Fitting a nanobody to a DNA-binding transcriptional regulator

How does a binder grip a surface where oily and charged groups sit side by side? This site on a DNA-binding transcriptional regulator, formed by helices and a short loop, mixes leucine, valine and alanine with glutamate, lysine and arginine. Covering nonpolar groups is generally favorable, but pulling a charge away from water has a cost.

The target sequence: MKQRPAPRESTDVAASLKMLSEALACLEAPGAVEAFLRDLCTPAELEAMSDRWRVVPLLVKGVPYREIHDLTQVSVTTIGRVARTLEHGAGGYAAALREQSSRPVESH

The starting nanobody: QLQLVESGGGLVQAGGSLRLSCTASGSVLVMGWFRQGPGKEREFVAVINILVGMTYYVDSVKGRFTISRDNAKNTLYLQMNSLKSEDTAVYYCAAKISMAKQDYYWGKGTRVTVSS

Predicted starting complex, target first:
């Protein structure tokens, strides 16, 4: 099981992801985060990310996949992937949901 | 397989209260209550998502029903207050052991009758 020496690109990716995460964490307002995401991502990337997030609250409420698809037009394959990420992922979706539920409601 | 045993149903006058219980035989990620009234389809009532620690209710029971769980006893409760005749139904405990599976495990149901 020997491999040729090579640059350690996985370490570079982890460091780059940490830098990106720190930049996002400095943004306090939803408008600033949205502007950052629009600069960072293509329109297709934004749509894909928005689709996944729309599915998350519906899944935790126990809404059936068919109804989630009808409400969001997100494919059942993507819904299943989001469900697996909720259960086995890094915990980021759950953390975001809890933060949203603990914030004061503001209405104008 | 996962077993769900409900109790607490009965006959009660409008405006009254009942508390339903459901004990699960194993670990679950989602537990909740559904109900089926006479001649109606089974409908969602309330759920607790144990994975994220949040609860959800159908609009018609908000403020009147409270879902809660005793982790030590692996038991789900539904406190039903200010009962109305339209709450008459067989109440089913339901659970999921995984977010990836669509199907709920179901209890046998417990009957709630609200007399006007």
């Amino acid at each position: 099981m020997k491999q040729r020496p090579a640059p350690r690109e996985s370490t570079d990716v982890a460091a780059s992801l940490k830098m990106l995460s720190e930049a996002l964490a400095c943004l306090e307002a939803p408008g600033a985060v949205e502007a950052f995401l629009r600069d960072l991502c293509t329109p297709a990337e934004l749509e894909a990310m928005s689709d996944r997030w729309r599915v998350v609250p519906l899944l935790v409420k126990g809404v059936p996949y068919r109804e989630i698809h009808d409400l969001t037009q997100v494919s059942v394959t993507t819904i299943g992937r989001v469900a697996r990420t909720l259960e086995h992922g890094a915990g980021g979706y759950a953390a975001a949901l809890r933060e949203q539920s603990s914030r004061p409601v503001e209405s104008h | 397989q996962l077993q769900l045993v409900e109790s607490g149903g009965g006959l009660v006058q409008a405006g009254g209260s009942l508390r339903l219980s459901c004990t699960a035989s194993g670990s679950v990620l989602v537990m909740g209550w559904f109900r089926q009234g006479p001649g109606k389809e089974r409908e969602f009532v309330a759920v607790i998502n144990i994975l994220v620690g949040m609860t959800y209710y159908v609009d018609s029971v908000k403020g009147r029903f409270t879902i809660s769980r005793d982790n030590a006893k692996n038991t789900l409760y539904l406190q039903m207050n200010s009962l109305k005749s339209e709450d008459t139904a067989v109440y089913y405990c339901a659970a999921k052991i995984s977010m990836a599976k669509q199907d709920y495990y179901w209890g046998k149901g417990t009957r709630v009758t609200v007399s006007s």

Residues are numbered sequentially along each chain, without an antibody numbering scheme. Every structure and outcome here is a computed prediction, not a laboratory measurement. Each mutant changes the nanobody and is compared with the best design so far, from which it is built.

What happens with methionine in place of Ala100 and valine in place of Lys101, both in the third binding loop, CDR3?

Result: The pair is predicted to boost binding and is kept. Ala100 offers only a backbone hydrogen bond to the target's Tyr65, whereas methionine reaches target residues Ala83, Arg84 and His88. Position 101 has no stable contact either way, so the added packing is a plausible cause, though the changes are not separated.

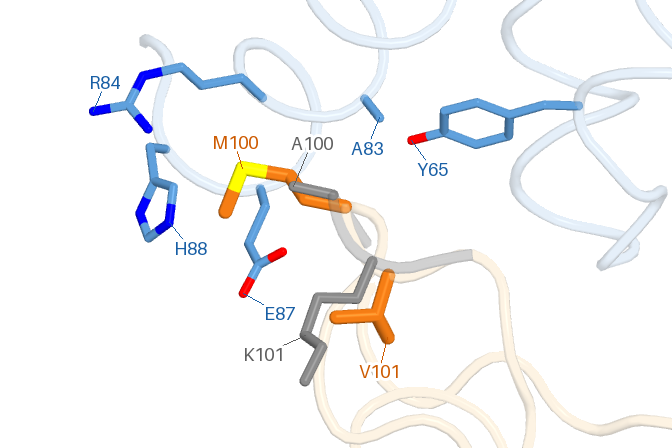
Methionine at 100 and valine at 101 near target Ala83, Arg84 and His88, with old side chains gray, new ones orange and target residues blue. These views use one predicted model apiece and draw its polar contacts as dashes; some don't hold up in repeat predictions, and the text doesn't count them.

What does leucine in place of Met54, in the second loop, CDR2, do?

Result: It boosts predicted binding and carries forward. Both side chains rest on the target's Leu97, but leucine also meets Ser101, and the binder's Val52 gains a backbone hydrogen bond to target Arg98. The less flexible leucine may seat the loop better against this helix.

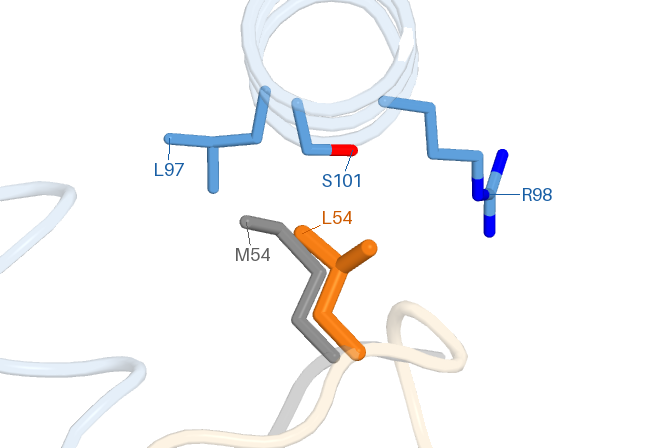
Leucine in place of Met54, beside target Leu97, Arg98 and Ser101.

How about methionine in place of Tyr56, at the edge of CDR2, with aspartate in place of Met99 in CDR3?

Result: This mutant is predicted to diminish binding sharply and is dropped. Tyr56 had covered the target's Val60 and Lys61, while Met99 lay against its Leu59, Leu86 and Glu87. The mutant cannot be placed reliably, so its contacts are unknown, but a carboxylate among leucines and beside a glutamate is probably costly.

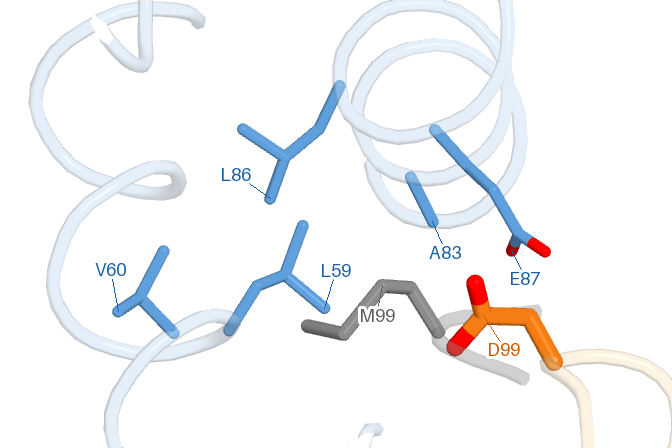
Aspartate in place of Met99, laid onto the earlier pose near target Leu59, Leu86 and Glu87.

What follows from phenylalanine in place of Leu51 in CDR2 and tryptophan in place of Tyr104 in CDR3?

Result: A boost in binding is predicted, and both stay. Phenylalanine keeps leucine's contacts with target Leu86, Glu87 and Arg98. Tryptophan preserves a hydrogen bond to the backbone of target Gly62 and now also lies against that residue, which the binder's Lys96 engages too. Glycine's lack of a side chain may leave room for the broader ring.

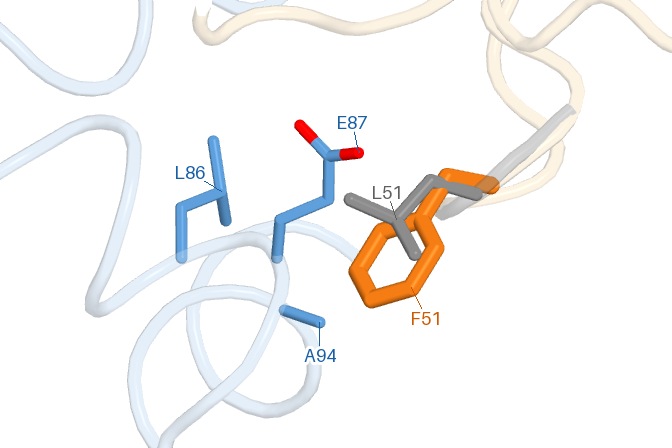
Phenylalanine in place of Leu51, with target Leu86, Glu87 and Ala94.

What about threonine in place of Val47, just before CDR2, and isoleucine in place of Leu54?

Result: Together they diminish predicted binding, so neither is kept. Valine sits against the target's Lys61, which the more polar threonine only grazes. Isoleucine retains target Leu97 and Ser101. The visible loss is at 47, but altered branching at 54 could also matter.

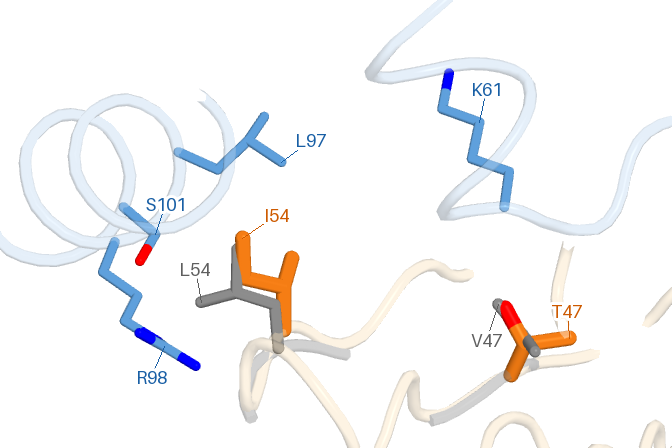
Isoleucine at 54 and threonine at 47, with target Lys61, Leu97 and Ser101.

How does the design respond to leucine in place of Val52, in CDR2?

Result: The change is predicted to diminish binding, and valine stays. Leucine keeps valine's contacts with target Ala94 and Arg98 and even adds Val60, so the contacts do not explain the loss.

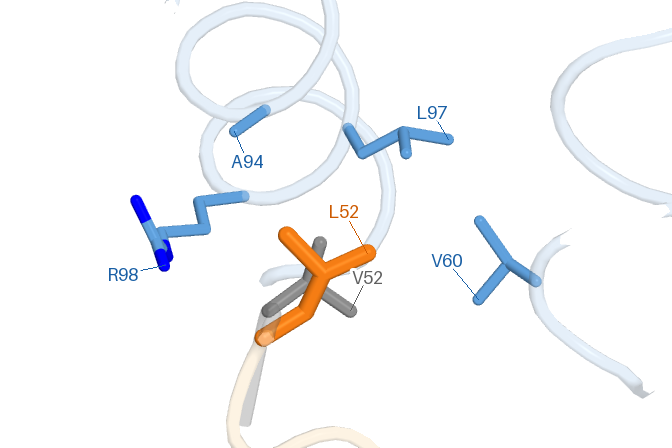
Leucine in place of Val52, among target Val60, Ala94, Leu97 and Arg98.

What if CDR2 has alanine in place of Asn49 and tryptophan in place of Phe51?

Result: Predicted binding is greatly diminished, and the mutant is set aside. Asparagine nestles against the target's Val60 and hydrogen-bonds to its backbone; alanine's methyl group cannot make that bond and hardly reaches. Tryptophan keeps target Leu86 but loses Glu87, and the binder's Met99 loses its packing against target Val60 and Glu87. Either change could be responsible.

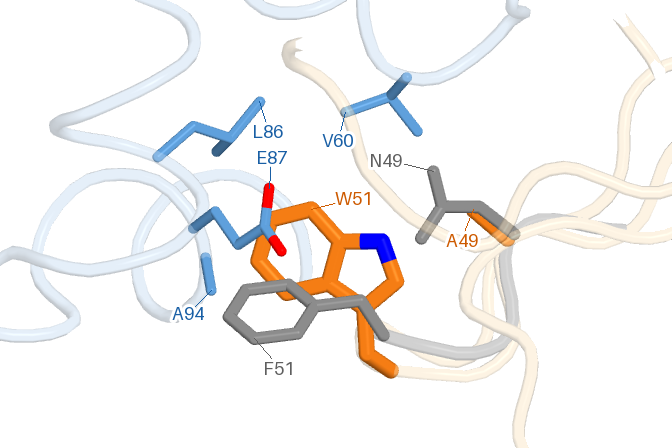
Tryptophan at 51 and alanine at 49, near target Val60, Leu86 and Glu87.

What comes of valine in place of Leu29, in the first loop, CDR1, and lysine in place of Gln102 in CDR3?

Result: These changes are expected to diminish binding and are discarded. The shorter valine nearly loses leucine's contact with target Glu87, while lysine lies against target Tyr65 as glutamine does. The cost could come from reduced packing or from the new charge.

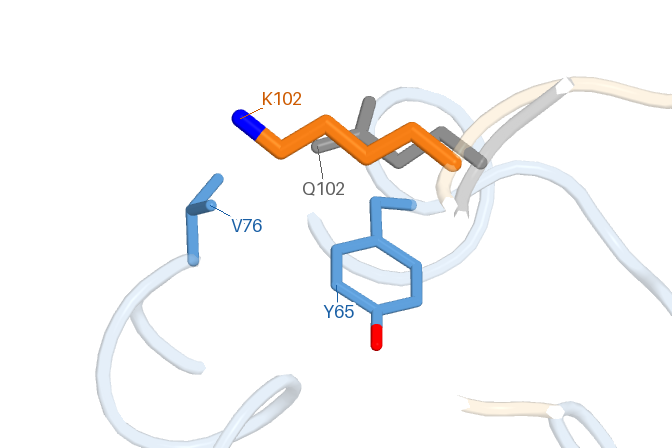
Lysine in place of Gln102, beside target Tyr65 and Val76.

And aspartate in place of both Leu29 in CDR1 and Ser98 in CDR3?

Result: Modelled binding diminishes steeply, so the best design so far stands. Leu29 had touched the target's Glu87, and Ser98 had hydrogen-bonded to it. Neither aspartate holds a lasting contact, which suggests repulsion between like charges.

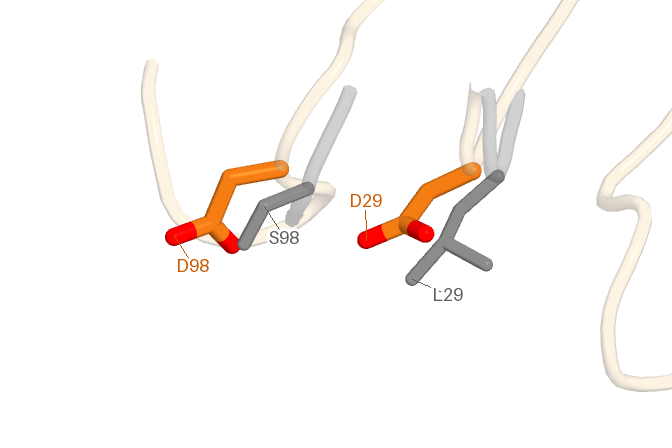
Aspartates in place of Ser98 and Leu29, with the old binder laid onto the new pose.

What is the effect of threonine in place of Leu29 and proline in place of Gln102?

Result: This combination is predicted to boost binding and is adopted. Threonine only brushes target Glu87, so leucine's packing there appears dispensable. Proline stays against target Tyr65 and adds a hydrogen bond between their backbones, while the binder's Trp104 gains target Pro64. CDR3 may be settling closer to the target's loop.

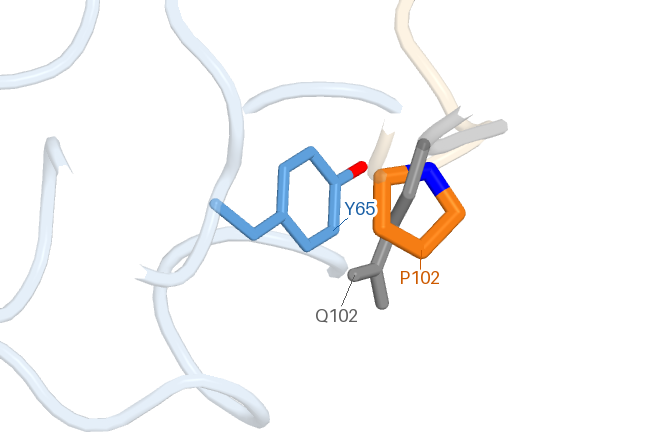
Proline in place of Gln102, next to target Tyr65.

What happens with tyrosine in place of each of Phe51, Met100 and Val101, plus threonine in place of Lys96 in CDR3?

Result: The set strongly diminishes predicted binding and is rejected. The nanobody shifts on the target. Positions 51 and 96 lose their contacts, including lysine's hydrogen bond to target Gly62, and Tyr101 finds no steady partner. Tyr100 now meets target Leu59 and Leu86, previously partners of the binder's Met99. Added bulk may force the move, but no change is isolated.

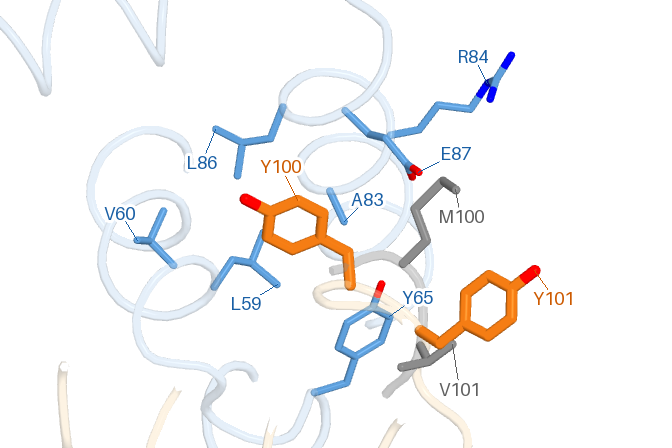
Tyrosines at 100 and 101, with target Leu59, Tyr65, Ala83, Leu86 and Glu87.

Across the three loops, what about threonine in place of Val28, serine in place of Ile50, lysine in place of Phe51 and proline in place of Ile97?

Result: Predicted binding gets a boost, and all four carry forward. Only position 51 contacts the target steadily, before or after. Lysine gives up the ring's contact with target Leu86 but stays against Glu87 and hydrogen-bonds to its backbone. A positive charge may suit that neighborhood, while the other changes could act through loop shape.

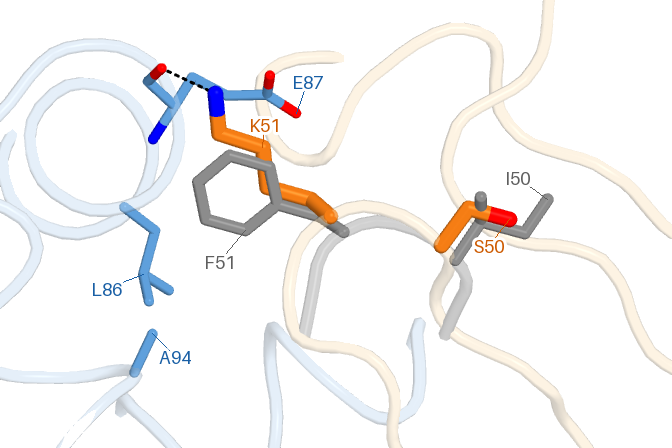
Lysine at 51 and serine at 50, near target Leu86, Glu87 and Ala94.

How does threonine in place of Val47 fare alongside leucine in place of Met100?

Result: Predicted binding is essentially unchanged, and the mutant is not adopted. Leucine reproduces methionine's contacts with target Tyr65, Ala83, Arg84 and Glu87. Threonine trades packing against target Lys61 for a hydrogen bond to its backbone, possibly an even exchange in this setting.

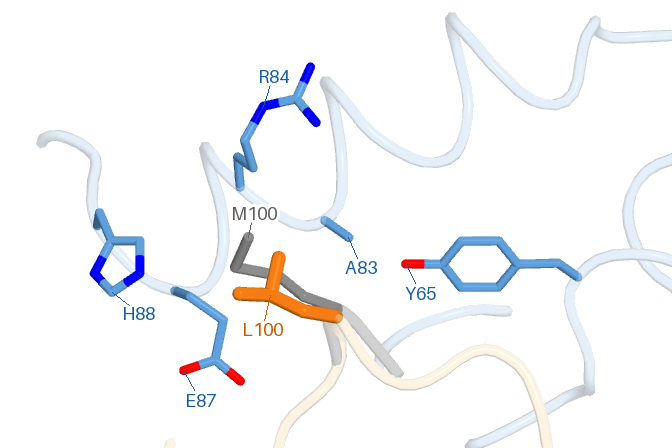
Leucine in place of Met100, with target Tyr65, Ala83, Arg84 and Glu87.

What do tyrosine in place of Asn49 and aspartate in place of Tyr56 do?

Result: They are predicted to diminish binding severely and are left behind. Tyr49 touches target Val60 without asparagine's hydrogen bond. Asp56 forms a salt bridge with target Lys61 but no longer covers Val60. The new charge pair apparently cannot repay these losses and others at the binder's Lys51 and Val52.

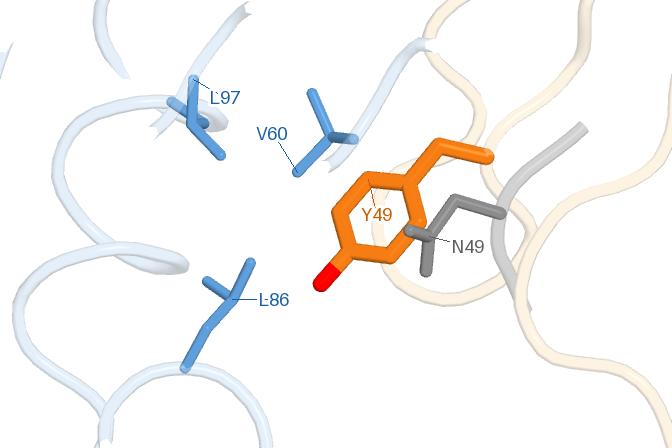
Tyrosine in place of Asn49, near target Val60, Leu86 and Leu97.

What about tryptophan in place of both Lys51 and Val52, glycine in place of Tyr56 and histidine in place of Met99?

Result: Expected binding is heavily diminished, and none is kept. The old residues together engaged much of the site, including target Val60, Leu86, Glu87 and Ala94. No trustworthy arrangement emerges for the mutant, so crowding by the tryptophans and lost nonpolar packing remain guesses.

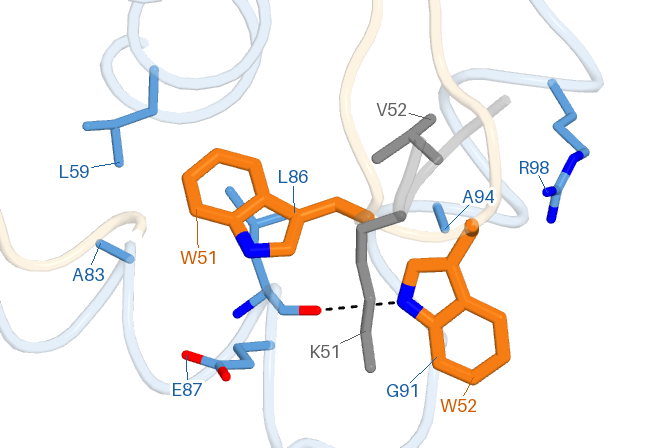
Tryptophans at 51 and 52, with target Leu86, Glu87, Ala94 and Arg98.

What if CDR2 carries isoleucine in place of Lys51 and asparagine in place of Leu54?

Result: The prediction is diminished binding, so both are dropped. Isoleucine loses the hydrogen bonds to target Glu87 and Arg98, and asparagine only skims target Leu97. Each probably mismatches its spot, one removing a hydrogen-bond donor and the other bringing a polar amide to an oily partner.

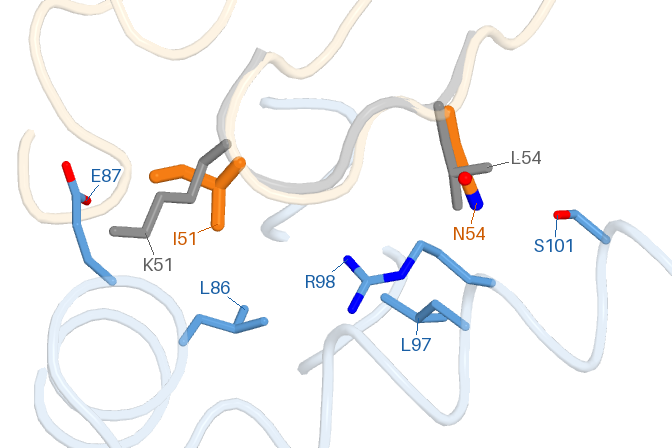
Isoleucine at 51 and asparagine at 54, with target Glu87, Leu97 and Arg98.

What follows from glycine in place of Tyr56 and lysine in place of Ser98?

Result: This mutant greatly diminishes modelled binding and is discarded. Lysine lies against target Glu87 as serine does, but glycine has nothing to lay over target Val60 and Lys61. The missing ring is the likelier cause, although it is not tested alone.

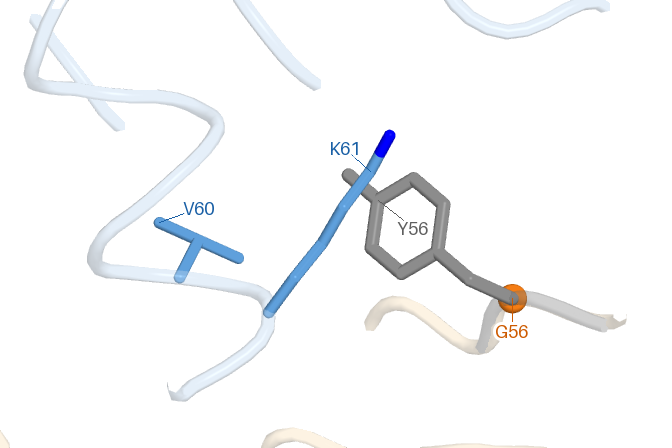
Glycine in place of Tyr56, beside target Val60 and Lys61.

What does glutamine in place of Pro102, a return to the starting residue, do?

Result: Predicted binding holds about level, and proline stays. Glutamine keeps both the packing and the backbone hydrogen bond with target Tyr65. That bond arrived with proline, but in this design it does not require proline.

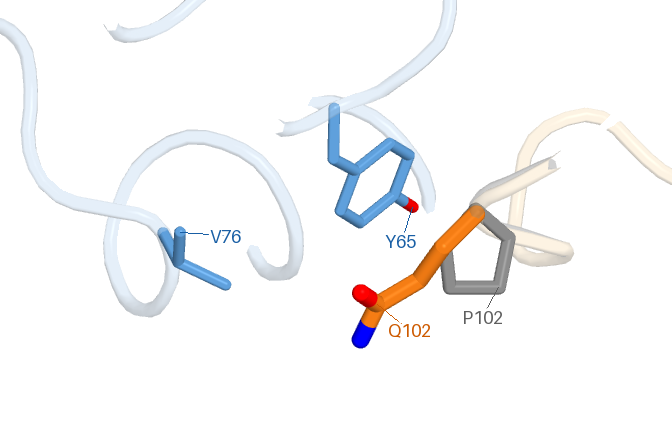
Glutamine in place of Pro102, beside target Tyr65 and Val76.

The best design overall carries Thr28, Thr29, Ser50, Lys51, Leu54, Pro97, Met100, Val101, Pro102 and Trp104. It is predicted to bind far better than the start, with a confidently modelled interface.

Its sequence: QLQLVESGGGLVQAGGSLRLSCTASGSTTVMGWFRQGPGKEREFVAVINSKVGLTYYVDSVKGRFTISRDNAKNTLYLQMNSLKSEDTAVYYCAAKPSMMVPDWYWGKGTRVTVSS

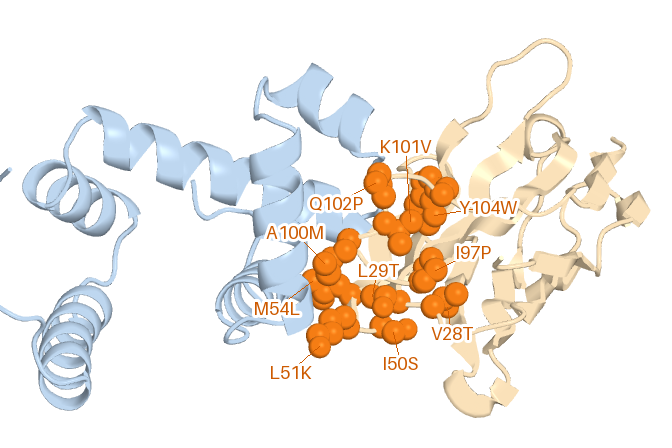
The final complex, with the target pale blue, the binder pale orange and side chains that differ from the start as orange spheres.

What does this target want? Around CDR2, the predictions favor a compact hydrogen-bonding asparagine at 49 and a tyrosine ring at 56, both against target Val60. They also favor a small valine at 52, leucine at 54 against target Leu97, and lysine at 51 reaching the backbone of target Glu87.

In CDR3, they favor methionine at 99 on the target's Leu59, Val60 and Leu86, and methionine or leucine at 100 over its Ala83 and Arg84. The binder's Lys96 and Trp104 hold the target backbone at Gly62, while either proline or glutamine at 102 serves against target Tyr65.

Most of this evidence comes from combined changes. With that caution, the predictions argue against acidic residues facing target Glu87, polar replacements at 54 or 99, extra bulk at 52, and giving up the binder's Asn49 or Tyr56.